# Pairing a minibinder with a bacterial thioesterase-like protein

A histidine sits midway along an accessible β-strand of the target, a bacterial thioesterase-like protein. The starting design, a 70-residue minibinder, lies across it. All structures here are predictions, and every binding outcome is computed from them rather than measured.

Target: MSLAPYECQVLAAWLDYNGHMNVASYLKVFDVATDHVFAQLGIGPEYVEEAKSSLFAVEQHLVYDRELREGDKVAVRASMLEVTDKKLHIIMTMHNLDGAYQAASCEHLFIHVDMVTRRAVSWGSDVQTRLRSYVEPLVDNALKSRINRAIQVQR

Starting binder: GEIKLVAIELYESGDENTLAVFFEYELNGRKTVSVIKFFLPGLDEDEIDEEAIEKLEKYAKKRIEKILKR

Predicted complex (target, then binder):
């Protein structure tokens, strides 16, 4: 399965005094894109309410490639790298659609948490099977070189 | 290419305290920011002492050092 990108436009409020998108705003856009991804995976707000379980980001590794400026059209694409019994490993890339370049990447590790016990909890089997259907081999060598090997070892 | 601690944030997310440790460094010529988060259930913000934070910071730095050895 593939994930549809999150699209937005760079707002004036996201800029530093040089007219470029500031560091905090890159993370904010990736966080919003995460909500978009979780909705598509069926693990968004309805899932949280029904399953009493949610996803918490435990690691984020953001790499800055090129600046973004006000009004730039942005797409954030996500690839599911791995689904374990309790975790999701996702790489996202932020693209300037007007300039046709990658502006940043962010590797995420999420943990599935039972909201009553506050502990890591395994997926239900049907949910895990659905999530695994989104896993695809990453073929972009430049993006592969950024993936945190230590995250994979912690399985 | 040195790993620089740039921020430590302690905040509530839902009913749970979160410690987020931010590092800045260079990876293959690119500026990189890494955030390592620790969820500290059952503790109020006032109950998390400096010694515990220091240990978690050291742990987080070791994770980043592994990335750089790739």
């Amino acid at each position: 399965m593939s994930l549809a990108p999150y699209e937005c436009q760079v707002l004036a409020a996201w800029l530093d005094y040089n007219g470029h998108m500031n560091v905090a705003s890159y993370l904010k856009v990736f966080d919003v894109a995460t909500d978009h991804v979780f909705a598509q995976l069926g693990i968004g707000p309805e899932y949280v309410e029904e399953a009493k379980s949610s996803l918490f980001a435990v690691e984020q590794h953001l790499v800055y490639d090129r600046e973004l400026r006000e009004g730039d059209k942005v797409a954030v694409r996500a690839s599911m790298l791995e689904v374990t019994d309790k975790k999701l490993h996702i790489i996202m890339t932020m693209h300037n659609l007007d300039g046709a370049y990658q502006a940043a990447s962010c590797e995420h590790l999420f943990i599935h948490v039972d909201m009553v016990t506050r502990r890591a909890v395994s997926w239900g089997s049907d949910v895990q099977t659905r999530l695994r259907s989104y896993v695809e081999p990453l073929v972009d060598n430049a993006l592969k070189s950024r993936i945190n090997r230590a995250i994979q070892v912690q399985r | 290419g040195e790993i620089k601690l740039v921020a430590i944030e302690l905040y509530e997310s839902g009913d749970e305290n979160t410690l987020a440790v931010f590092f800045e460094y260079e990876l293959n010529g690119r500026k990189t920011v890494s955030v390592i988060k620790f969820f500290l259930p059952g503790l109020d913000e006032d109950e998390i002492d400096e010694e515990a934070i220091e240990k978690l910071e050291k742990y987080a730095k070791k994770r980043i050092e592994k990335i750089l050895k790739r």

That histidine is His61. The binder's third strand runs antiparallel to it, making backbone hydrogen bonds with the target's Val58, Gln60, Leu62 and Tyr64. Mutations are always in the binder, and each variant is compared with the parent, the best design so far.

## 1. R30M, K37M and R63V

The binder's Arg30 and Arg63 form salt bridges with the target's Asp65 and Glu59, while its Lys37 rests on target Val58. What happens when all three lose their charge?

Result: Predicted affinity decreases sharply, and no reliable binding arrangement emerges. Losing the salt bridges is a plausible cause, though the mutations cannot be judged separately.

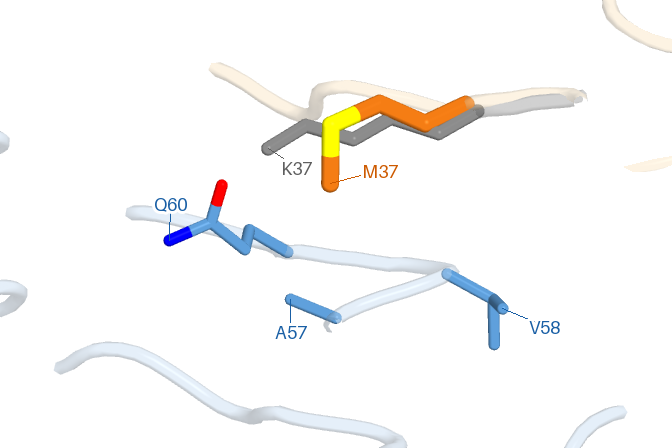
K37M overlaid on the parent's pose near target Ala57, Val58 and Gln60, with the old side chain gray, the new one orange and the target's residues blue. Each close-up shows one of several predicted models, with close polar atoms joined by dashes; the text goes by what most predictions agree on, which may be fewer bonds.

## 2. T32V, K37N and R70Q

Binder Thr32 and Lys37 lie against target Val63 and Val58. The binder's Arg70 hydrogen-bonds to the target's Ile147 backbone and touches Asn148 and the like-charged Arg149. How do these replacements fare?

Result: The combination is predicted to strengthen binding and becomes the parent. Val32 keeps the contact with target Val63. Asn37 retains the strand pairing, reaches target Phe56 and hydrogen-bonds to the Ala57 backbone, while Gln70 meets Arg149 without a competing charge. Any of these may contribute.

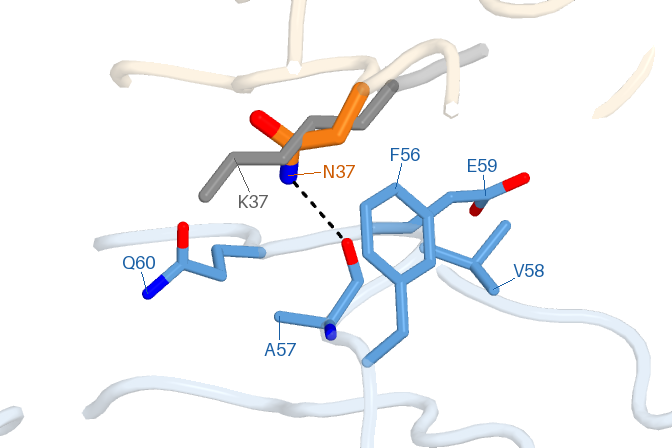
K37N beside the target strand from Phe56 to Gln60.

## 3. R63E

Arg63, on the binder's helix, pairs with target Glu59. What does reversing its charge do?

Result: This is predicted to weaken binding greatly, leaving no dependable pose. An attraction probably becomes a repulsion between two carboxylates. The loss of this arginine may also have mattered in variant 1.

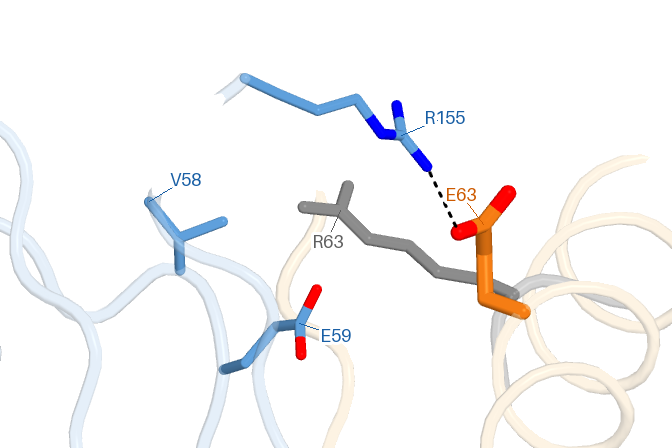
R63E near target Val58, Glu59 and Arg155.

## 4. S34R, F38L and Q70V

Binder Ser34 hydrogen-bonds to target His61, Phe38 grazes target Phe56, and Gln70 leans on target Arg149. What follows from changing them together?

Result: Predicted affinity falls steeply, and the binder cannot be placed with confidence. Arginine may be too long for the serine's place beside His61, but the other mutations could share the blame.

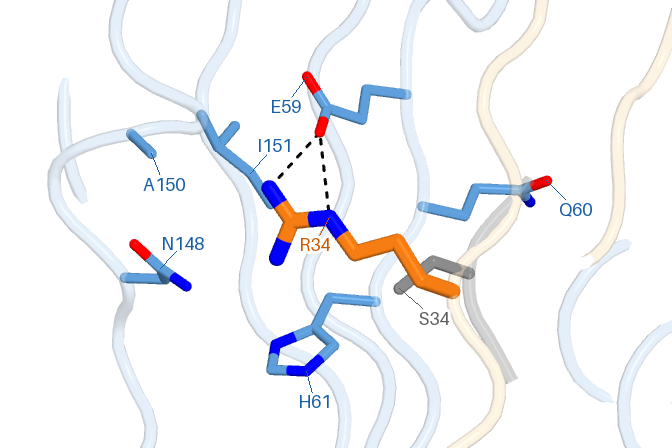
S34R among target Glu59, His61, Asn148 and Ile151.

## 5. Y25F

Tyr25, on the binder's second strand, only brushes target His61. Does removing its hydroxyl matter?

Result: The mutation is predicted to weaken binding severely, and the parent stays. The binder shifts position, and Phe25 has no consistent contact with the target. The hydroxyl may help maintain the original arrangement, though its faint contact does not explain so large an effect.

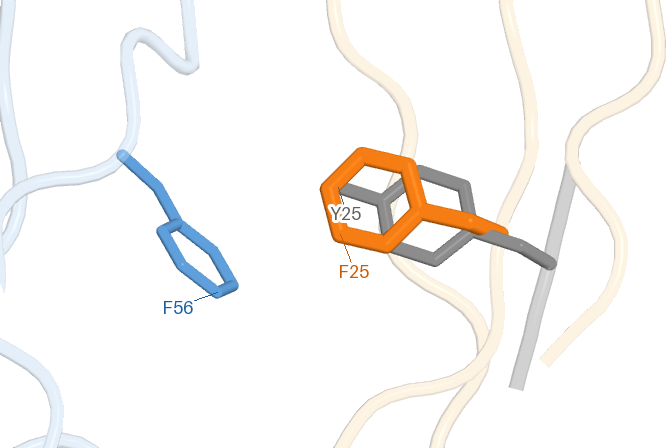
Y25F near target Phe56, with the parent overlaid on the new pose.

## 6. S34D

Binder Ser34 sits against target His61 and hydrogen-bonds to it. How does aspartate, changed alone, compare?

Result: Predicted affinity decreases greatly, with no trustworthy pose. Aspartate can bond to histidine, but it is larger than serine and charged. Crowding or the cost of burying that charge could be responsible.

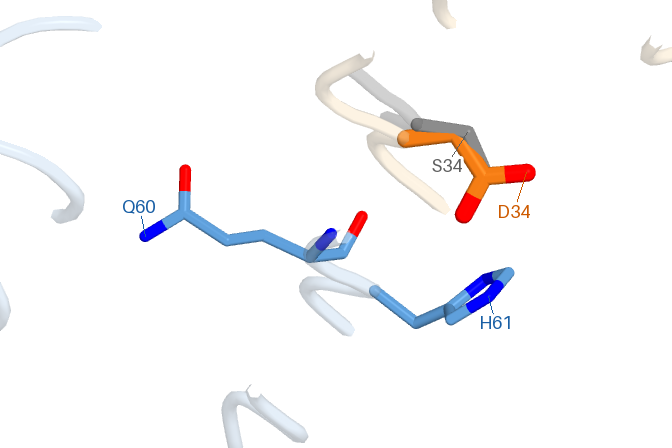
S34D beside target Gln60 and His61.

## 7. Y25H, N28E and F38Y

The binder's Tyr25, Asn28 and Phe38 lightly touch the target's His61, Arg149 and Phe56, respectively. What do more polar replacements bring?

Result: They are predicted to weaken binding, so none is kept. His25 and Tyr38 make no steady target contact, and Glu28 merely grazes target Ser145. Binder Ile67 gains contact with His61 and Asn148, but packing on the target's Phe56, Met115 and Arg118 diminishes, which may outweigh that gain.

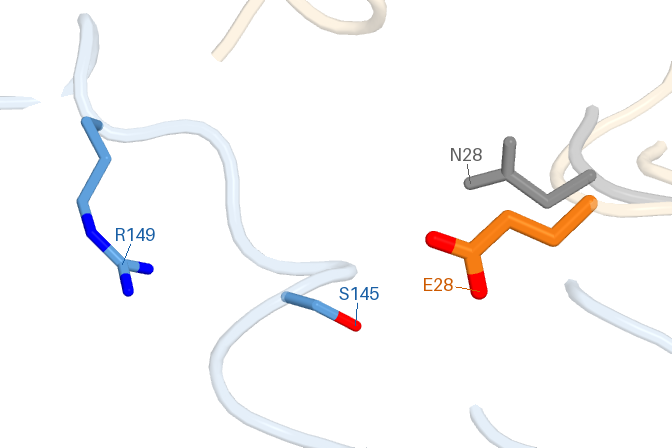
N28E near target Ser145 and Arg149.

## 8. I36L, F38G and Q70M

Binder Ile36 lies against target Glu59, Phe38 skims target Phe56, and Gln70 touches target Arg149. What is the effect of these substitutions?

Result: A large decrease in predicted affinity follows. Met70 still meets Arg149, but Leu36 only brushes target Val58, and Gly38 has no lasting contact. Binder Asp15 also loses its salt bridge with target Arg118. Glycine and leucine favor strands less than the residues they replace, so the pairing strand may loosen.

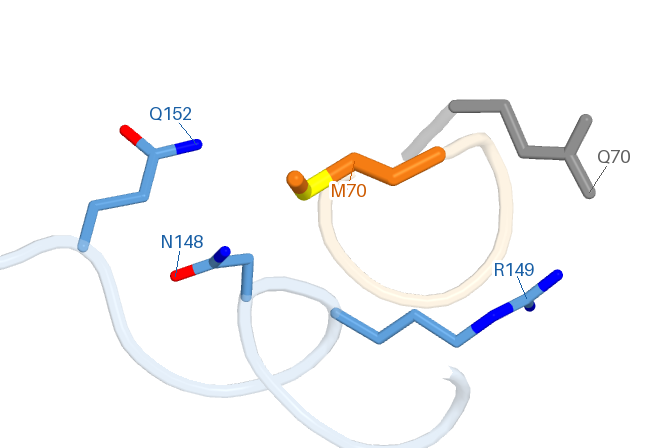
Q70M near target Asn148, Arg149 and Gln152.

## 9. E16V, L27Y and S34W

The binder's Glu16 contacts target Met115, its Leu27 grazes target Arg149, and its Ser34 bonds to target His61. How does this more hydrophobic and aromatic set perform?

Result: It is predicted to weaken binding substantially. Val16 meets target Phe56, Tyr27 brushes Arg146, and Trp34 covers His61 while hydrogen-bonding to Glu59. Binder Tyr25 now bonds to His61, but Ile36 loses Glu59 and Thr18 loses Phe56. The bulky indole may disturb the fit, although its effect is not isolated.

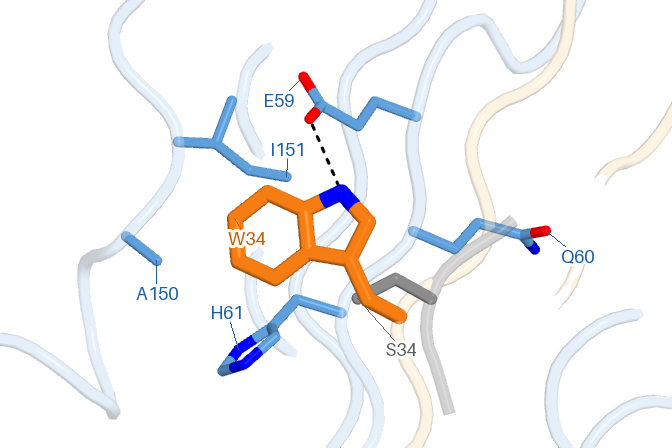
S34W beside target Glu59, His61 and Ile151.

## 10. Q70Y

The binder's last residue, Gln70, rests on target Arg149. Does an aromatic ring make a difference?

Result: Predicted affinity is essentially unchanged, and glutamine stays. Tyr70 meets the same arginine, while some packing on target Val113 and Arg118 is lost. This terminal position appears to accept quite different neutral side chains.

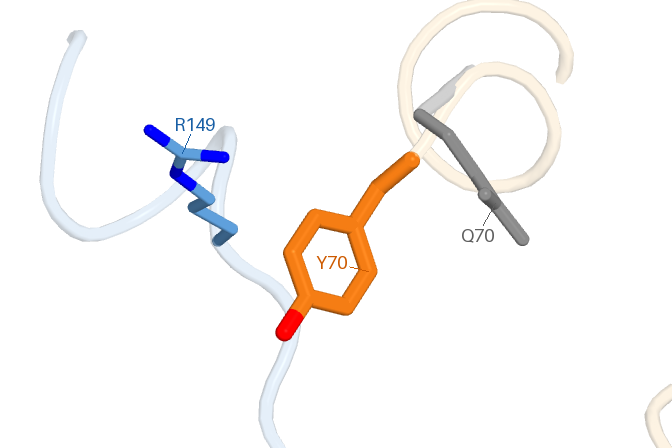
Q70Y against target Arg149.

## 11. I64V

Ile64, on the binder's helix, makes only glancing contact with target His61. What happens when it is one carbon smaller?

Result: Predicted affinity increases, and I64V is carried forward. Val64 itself has no steady target contact, but binder Ile67 and Gln70 now reach target Asn148. The smaller side chain may let the end of the helix settle closer to the target.

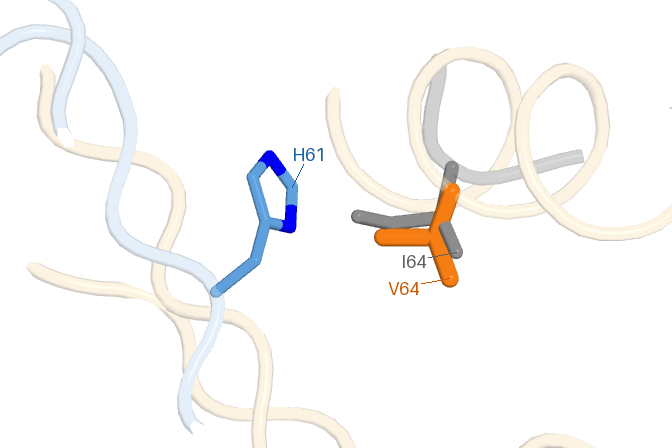
I64V near target His61.

## 12. K69A

Lys69, near the end of the binder's helix, has no regular partner on the target. What does alanine do here?

Result: Predicted binding stays about level, so lysine remains. Ala69 also lacks a partner. Binder Lys66 gains contact with target Ala150, while Gln70 loses Asn148 and a hydrogen bond to the Ala150 backbone. These changes may offset each other.

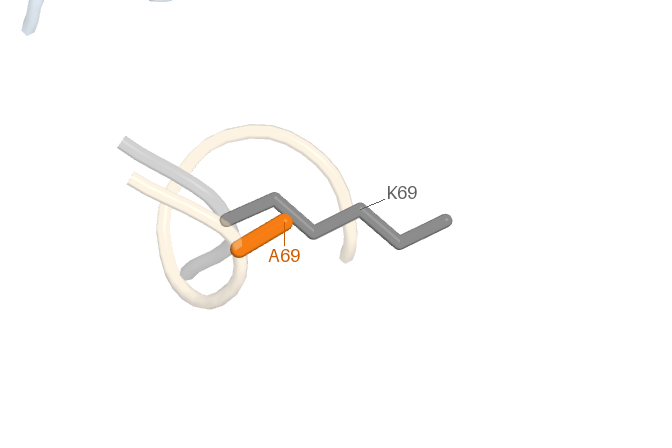
K69A, with no target residue close enough to be drawn.

## 13. V35N

Binder Val35 pairs through its backbone with target Gln60. How does asparagine behave in the middle of this strand?

Result: The change is predicted to weaken binding markedly and is discarded. Asn35 pairs with target Leu62 instead and hydrogen-bonds to Tyr64, suggesting that the strand slips out of register. Binder Thr18 and Asn37 both lose target Phe56. Valine's preference for strands probably helps preserve the original alignment.

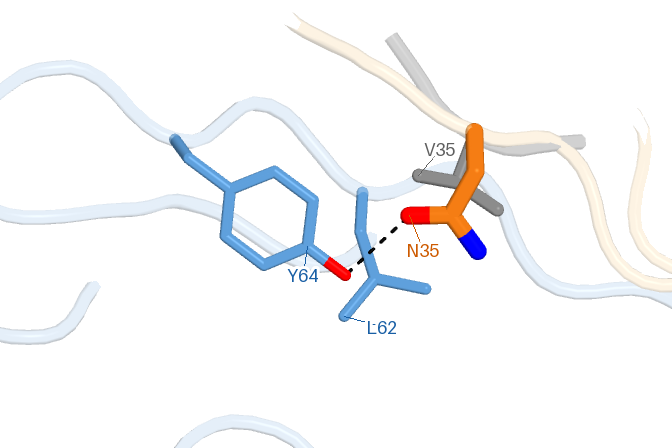
V35N near target Leu62 and Tyr64, with the parent overlaid on the new pose.

## 14. G14L

Gly14, in a binder loop, makes no consistent target contact. What comes of giving it a side chain?

Result: Leucine is predicted to strengthen binding, and this variant becomes the parent. Leu14 nestles against target Val113 and Met115, and its backbone hydrogen-bonds to Arg118. Binder Ser13 also reaches target Phe56. Covering this hydrophobic patch probably more than compensates for the lost salt bridge between binder Asp15 and Arg118.

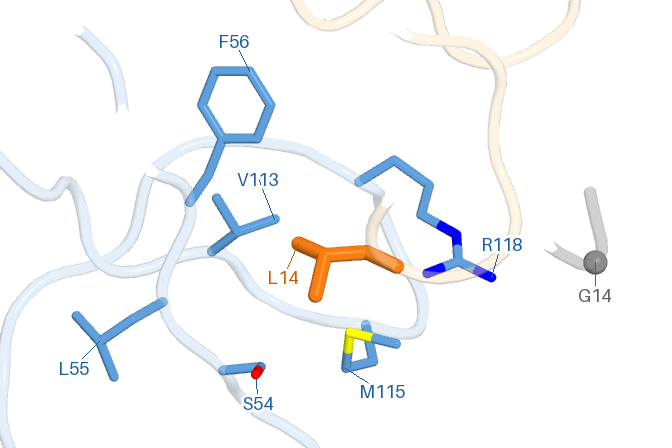
G14L among target Phe56, Val113, Met115 and Arg118.

## 15. R30K, I36Y and P41L

Binder Arg30 touches target Val63 and pairs with Asp65, close to the like-charged Arg146. Binder Ile36 and Pro41 lie on target Glu59 and Arg118. How does the interface respond to replacing all three?

Result: Predicted affinity barely moves, and the parent is retained. Lys30 preserves the salt bridge, Leu41 still meets Arg118, and Tyr36 spans Glu59 and His61. Binder Leu14 trades target Val113 for Ser54, and Glu16 loses its salt bridge with Arg118. The replacements seem to do much the same jobs, though opposing effects could cancel.

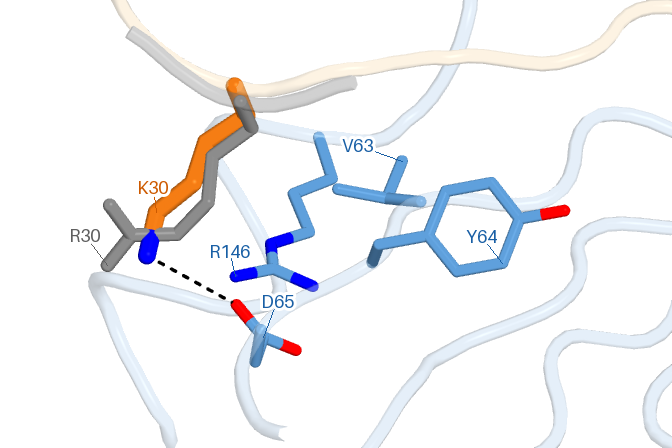
R30K near target Val63, Asp65 and Arg146.

## 16. S34N

Binder Ser34 still hydrogen-bonds to target His61. How does asparagine, also neutral and polar, compare?

Result: Predicted affinity drops sharply, and no convincing pose remains. Since an uncharged replacement also fares badly, charge alone cannot explain this position. Every substitute tried is larger than serine, which points to limited room or a precise hydrogen-bond geometry.

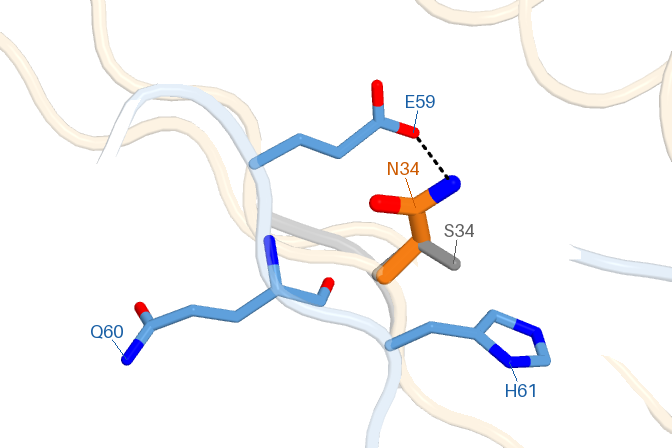
S34N beside target Glu59, Gln60 and His61.

## What this target wants from a binder

The best design comes from variant 14 and carries G14L, T32V, K37N, I64V and R70Q. It has a confidently modelled interface and is predicted to bind far more strongly than the start.

Final binder: GEIKLVAIELYESLDENTLAVFFEYELNGRKVVSVINFFLPGLDEDEIDEEAIEKLEKYAKKRVEKILKQ

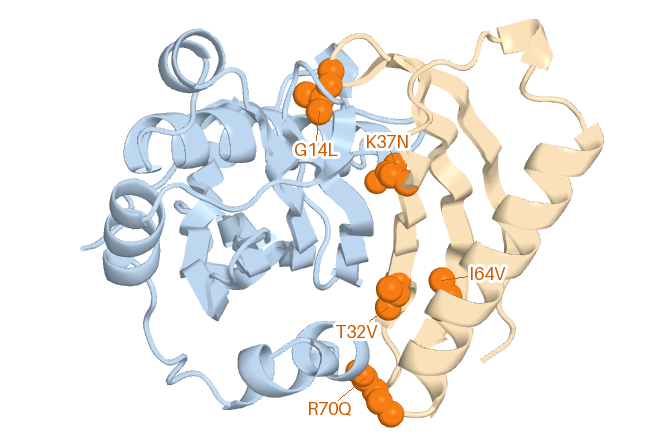
The final complex, with the target pale blue, the binder pale orange and the side chains that differ from the start as orange spheres.

The predictions favor a binder strand held in register with the target's Val58 to Tyr64, with strand-forming valine at binder position 35 and a small serine at 34 facing target His61. They favor arginine at binder position 63, opposite target Glu59. Either arginine or lysine at 30 can pair with target Asp65.

Around this core, the models prefer leucine at binder position 14, on target Val113 and Met115, and the smaller valine at 64. Val32, Asn37 and Gln70 are favored as a set, with their individual shares unknown. Binder positions 69 and 70 allow some variation.

The changes to avoid, by these predictions, are a larger side chain at binder position 34, a negative charge at 63, asparagine at 35 and removal of the Tyr25 hydroxyl. Binder Phe38 is also safer left alone, although it is only ever changed alongside other residues.